The surface this binder covers is a patch of short helices and loops, with exposed hydrophobic side chains bordered by polar residues and accessible backbone. It belongs to an ankyrin repeat-containing domain protein from Hypocreomycetidae.

Target sequence: MDPDNDRFPLHTAAREGRATVAEALLKADPKLSQRKDDDGRFPIHWAASSNNLDIMLLLANQRSFDADVQDDSGWSPLMISASVPDSEAILKLLIQRDADINLKNTSGQVNTPLTSPPQPLHG

Starting minibinder, 69 residues: SPPPPSDEEMRRIFRQILTVVVAENEGKVDLKELKKALENILVAFGVPESRKKKLRKTFKEILEELLAQ

All structures here are computer models, and every effect on binding is predicted from them rather than measured.

The starting binder uses two helices. On helix 1, I13 lies against target A82 and S83, Q16 hydrogen bonds to the loop just beyond them, and V20 and E24 face the next target helix. On helix 2, E33 and N40 hydrogen bond to target N102, A37 touches target I101, and A44 and F45 meet the area around target W75 and M79. Each mutant is built on, and compared with, the best binder so far, which I call the baseline.

L38->V gives higher predicted affinity and becomes the baseline. Neither side chain at this helix 2 position has a steady contact with the target, although nearby binder I41 gains one with target L103. The smaller residue may let the helix settle differently, but the contacts offer no direct explanation.

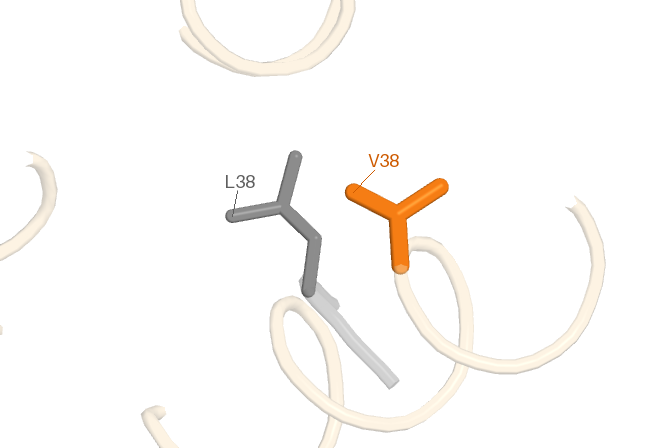
L38->V, with the old side chain in gray and the new in orange; target residues, blue in these close-ups, are too distant to appear here. In every panel, a dashed line is a polar contact in that particular model; the text follows the consensus of the predictions, so the two can differ.

With F45->L, predicted affinity is much lower. The phenylalanine on helix 2 rests against target W75, M79 and S83, whereas the mutant cannot be placed reliably on the target. Leucine is also hydrophobic, so the patch probably needs the ring's size and flat face. F45 stays.

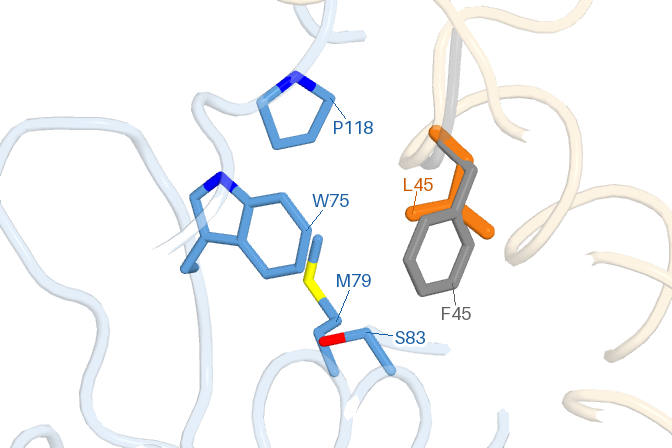
F45->L overlaid on the earlier pose, with target W75, M79, S83 and P118.

E24->D/G46->L lowers predicted affinity and is dropped. Binder E24 lies along target K92 and Q96 and hydrogen bonds to the latter, while G46 sits in a loop without a steady partner. No dependable binding pose emerges for the mutant. Aspartate may reach too short a distance, or the loop may need glycine's flexibility; the two effects cannot be separated.

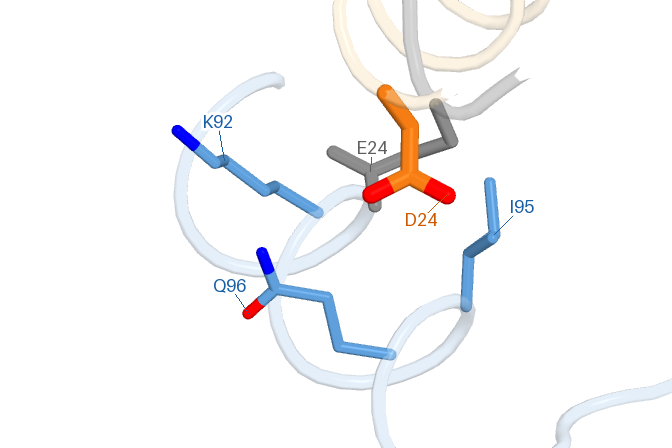
E24->D beside target K92, I95 and Q96.

R11->E/E24->V raises predicted affinity, and both mutations carry forward. Valine gives up the hydrogen bond to target Q96 but still touches that residue, so the bond appears dispensable. Position 11 on helix 1 makes no lasting contact before or after, though reversing its charge could matter at a distance. Neither mutation can take the credit alone.

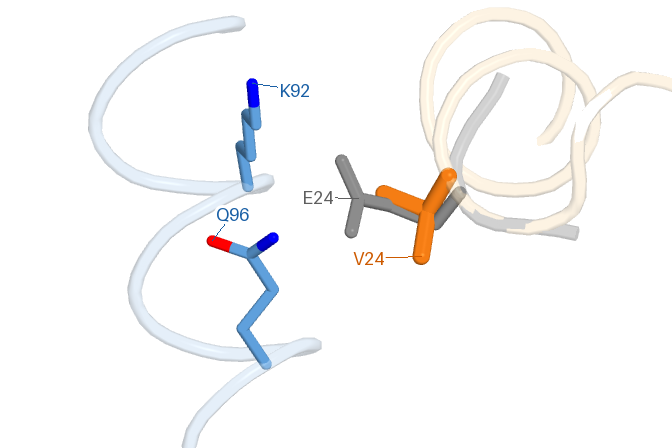
E24->V with target K92 and Q96.

Predicted affinity is much higher with A37->L, which joins the baseline. Leucine keeps alanine's contact with target I101, and its backbone now hydrogen bonds to target N102. Binder E33 gains backbone and side-chain bonds to N102, and binder V24 reaches target I95. The larger side chain plausibly fills space beside I101 and seats helix 2 better, outweighing the packing lost between binder N40, I41 and A44 and target N102, L103 and M79, respectively.

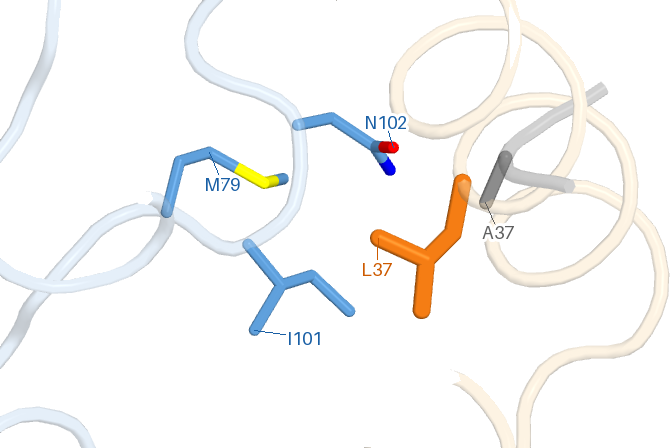
A37->L among target M79, I101 and N102.

V20->I sends predicted affinity far lower and is discarded. The valine on helix 1 is surrounded by target E88, L91, K92 and I95, and with isoleucine the model finds no convincing arrangement. The likely reading is that valine already fills this space, leaving no room for an extra carbon.

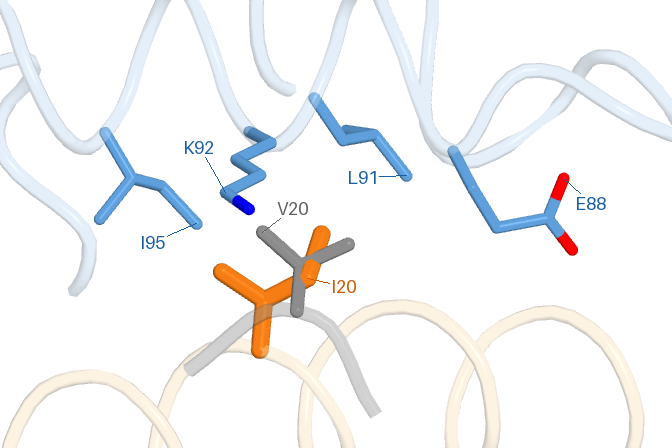
V20->I with target E88, L91, K92 and I95.

A44->V leaves predicted affinity about the same, so alanine remains. On helix 2, valine keeps the contact with target W75 and adds target M79. Other contacts are traded: binder N40, for example, gains a hydrogen bond to the backbone of target L103 and loses one to N102, and binder Q16 loses its bond to the backbone of target S87. The gains and losses may simply cancel.

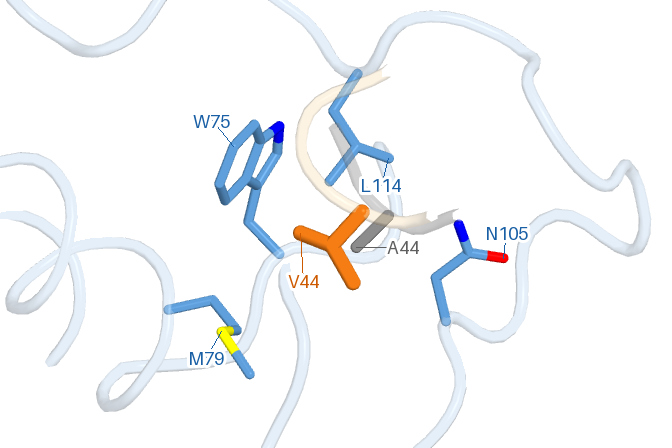
A44->V near target W75, M79, N105 and L114.

For V24->L, predicted affinity is much lower, and valine is retained. In the baseline it touches target I95; leucine also reaches K92 and Q96. However, the binder shifts, and its E33 and L37 lose their hydrogen bonds to target N102. Extra bulk on helix 1 seems to pull helix 2 out of position, so more local contact need not mean a better interface.

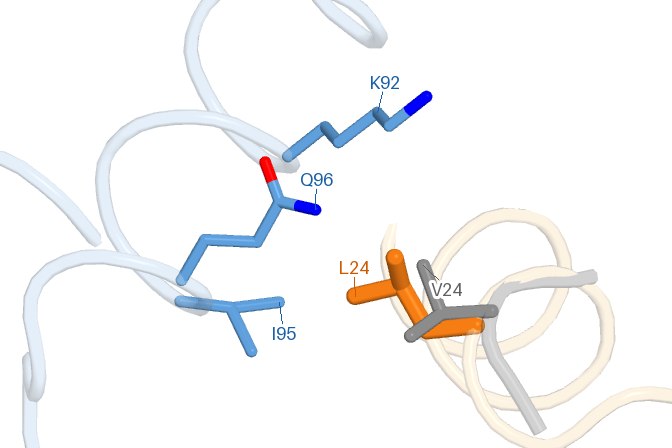
V24->L with target K92, I95 and Q96, the old binder superimposed on the new pose.

Q16->N lowers predicted affinity sharply and is rejected. The glutamine hydrogen bonds to the backbone of target A82, V84, D86 and S87, also bonds to the S87 side chain, and lies against P85 and E88. The mutant has no trustworthy pose. Asparagine carries the same amide on a shorter stem, which presumably cannot reach far enough into the loop.

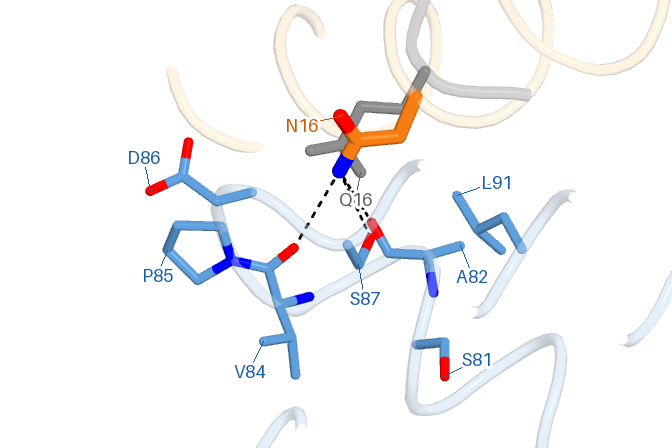
Q16->N with target S81, A82, V84 through S87, and L91.

L37->Y has far lower predicted affinity, so leucine stays. Tyrosine still touches target I101, but the binder moves, the hydrogen bonds from its positions 33 and 37 to target N102 disappear, and binder I41 leaves target M79. Since leucine improved on alanine, the site appears to reward added bulk only up to a point.

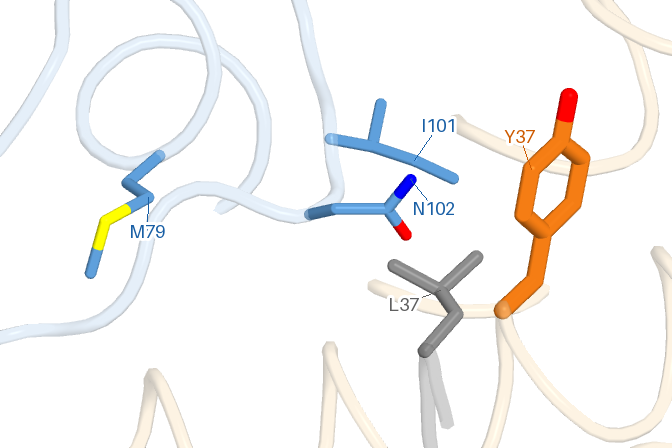
L37->Y beside target M79, I101 and N102.

Predicted affinity is essentially unchanged by I13->M, and the baseline keeps isoleucine. This helix 1 residue goes from touching target A82 and S83 to touching only S83. Binder Q16 also loses its bond to the target S87 backbone, and binder F45 its contact with target P113. Both were lost with A44->V too, suggesting that these particular contacts matter little.

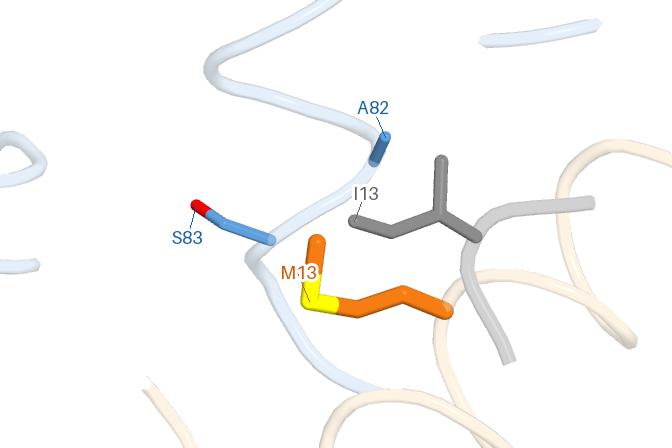
I13->M next to target A82 and S83.

N40->D makes predicted affinity much lower and is not kept. The asparagine on helix 2 hydrogen bonds to both the backbone and side chain of target N102, while the mutant's placement is uncertain. Aspartate is nearly the same size, but its side chain is charged and cannot donate a hydrogen bond, either of which could spoil the pairing.

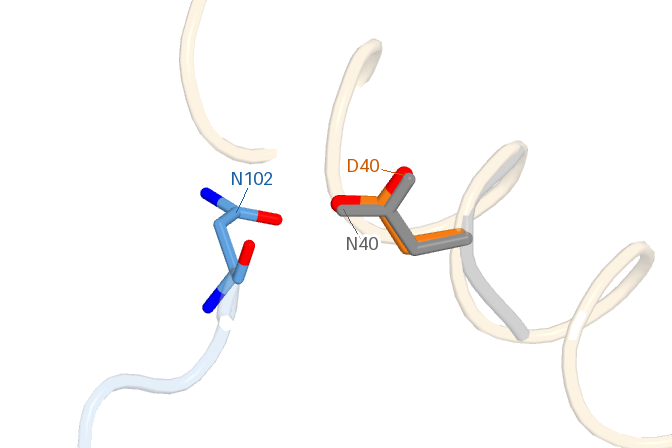
N40->D overlaid on the earlier pose, with target N102.

With Q16->R/F45->L, predicted affinity is far lower, and neither mutation is adopted. The pair replaces the amide that bonds to the target loop around V84 and the ring that covers target W75, M79, S83 and P113, and no reliable complex results. Arginine may fit the loop poorly, but F45->L was very damaging alone, so arginine's own effect is unknown.

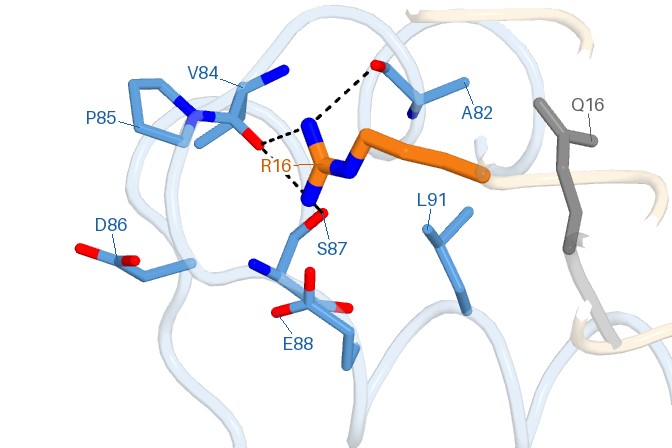
Q16->R with target A82, V84 through E88, and L91.

V24->I yields much lower predicted affinity and is set aside. Isoleucine keeps target I95 and adds Q96, but the pose changes: the backbones of binder E33 and L37 lose their bonds to target N102, and binder I41 loses target M79. Isoleucine branches like valine yet fares like leucine, which points to size as the problem.

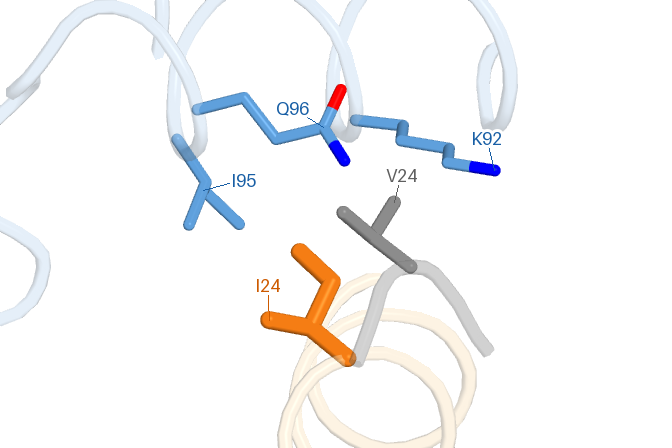
V24->I alongside target K92, I95 and Q96.

Predicted affinity falls steeply with L37->E, leaving the baseline as it is. Leucine's packing against target I101 and backbone bond to N102 give way to no steady contact at all. As the binder repositions, its E33 loses its bonds to N102 and its V24 leaves target I95, with new contacts elsewhere failing to compensate. A carboxylate is probably a poor neighbour for hydrophobic I101.

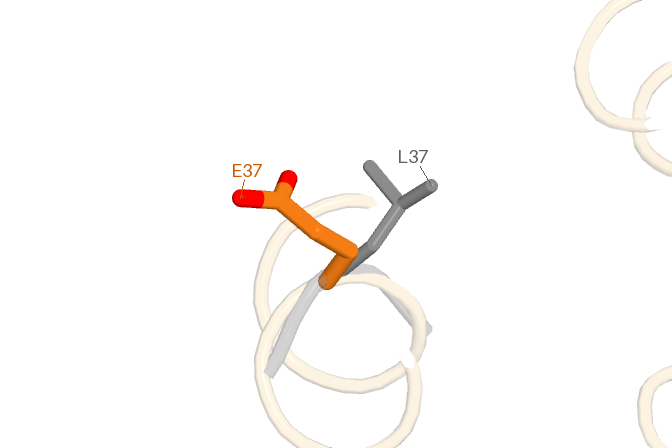
L37->E, with the old binder superimposed on the new pose and no target residue near enough to draw.

E33->D comes out far lower in predicted affinity, so glutamate stays. Binder E33 hydrogen bonds to target N102 through backbone and side chain, whereas aspartate only grazes it. In the shifted pose, binder N40 loses a bond to N102, I41 loses target M79, and A44 swaps target W75 for M79. The charge is unchanged, so reach is the likely issue.

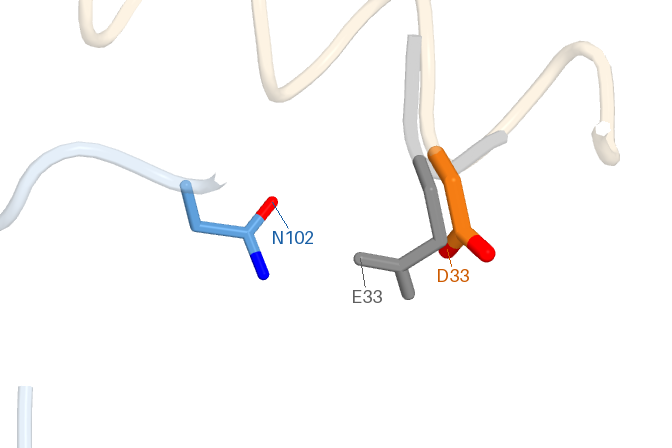
E33->D beside target N102.

R12->Q gives much lower predicted affinity and is not carried forward. The arginine on helix 1 leans on target P85, while glutamine has no steady partner. The binder shifts, losing the bond from its E33 backbone to target N102 and the contact between its F45 and target P113. Arginine's length may brace the pose, and its charge may suit the acidic residues nearby, although no salt bridge is seen.

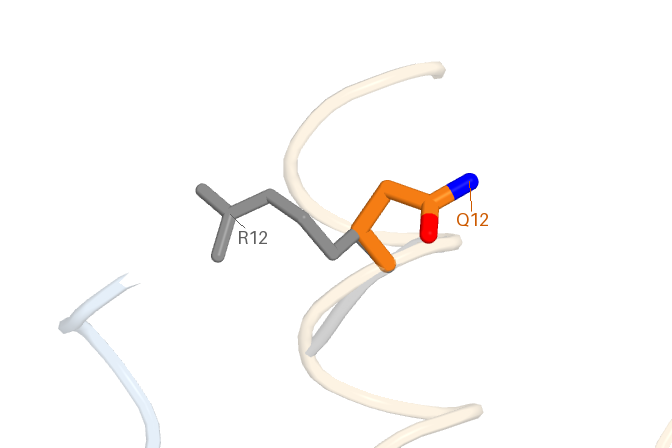
R12->Q, with the old binder overlaid on the new pose and no target residue within drawing range.

The best design overall is L38->V/R11->E/E24->V/A37->L, with a confidently modelled interface and much higher predicted affinity than the start.

Its sequence: SPPPPSDEEMERIFRQILTVVVAVNEGKVDLKELKKLVENILVAFGVPESRKKKLRKTFKEILEELLAQ

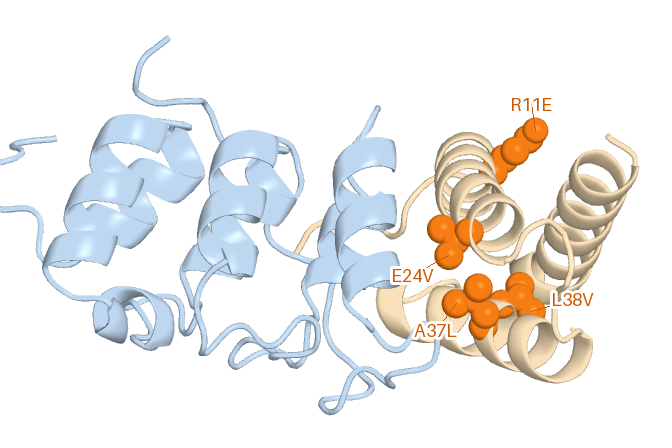
The final complex, with the target pale blue, the binder pale orange and the side chains that differ from the start as orange spheres.

Against this target, the predictions favor a helix 1 with glutamine at 16 to bond to the target backbone between A82 and S87, arginine at 12 against target P85, and compact valines at 20 and 24 beside target I95. On helix 2, they favor a medium-sized aliphatic residue, leucine, at 37 against target I101, glutamate at 33 and asparagine at 40 to hold target N102, and an aromatic ring at 45 over target W75, M79 and S83. Valine is preferred to leucine at 38, apparently indirectly, while 13 and 44 tolerate the modest hydrophobic swaps tried.

They disfavor shortening the polar side chains at 12, 16 or 33, enlarging the valines at 20 or 24, placing an acid at 37 or 40, putting tyrosine at 37, and removing the ring at 45. Added packing is predicted to be a poor trade when it shifts the binder and breaks the hydrogen bonds from its positions 33 and 37 to target N102.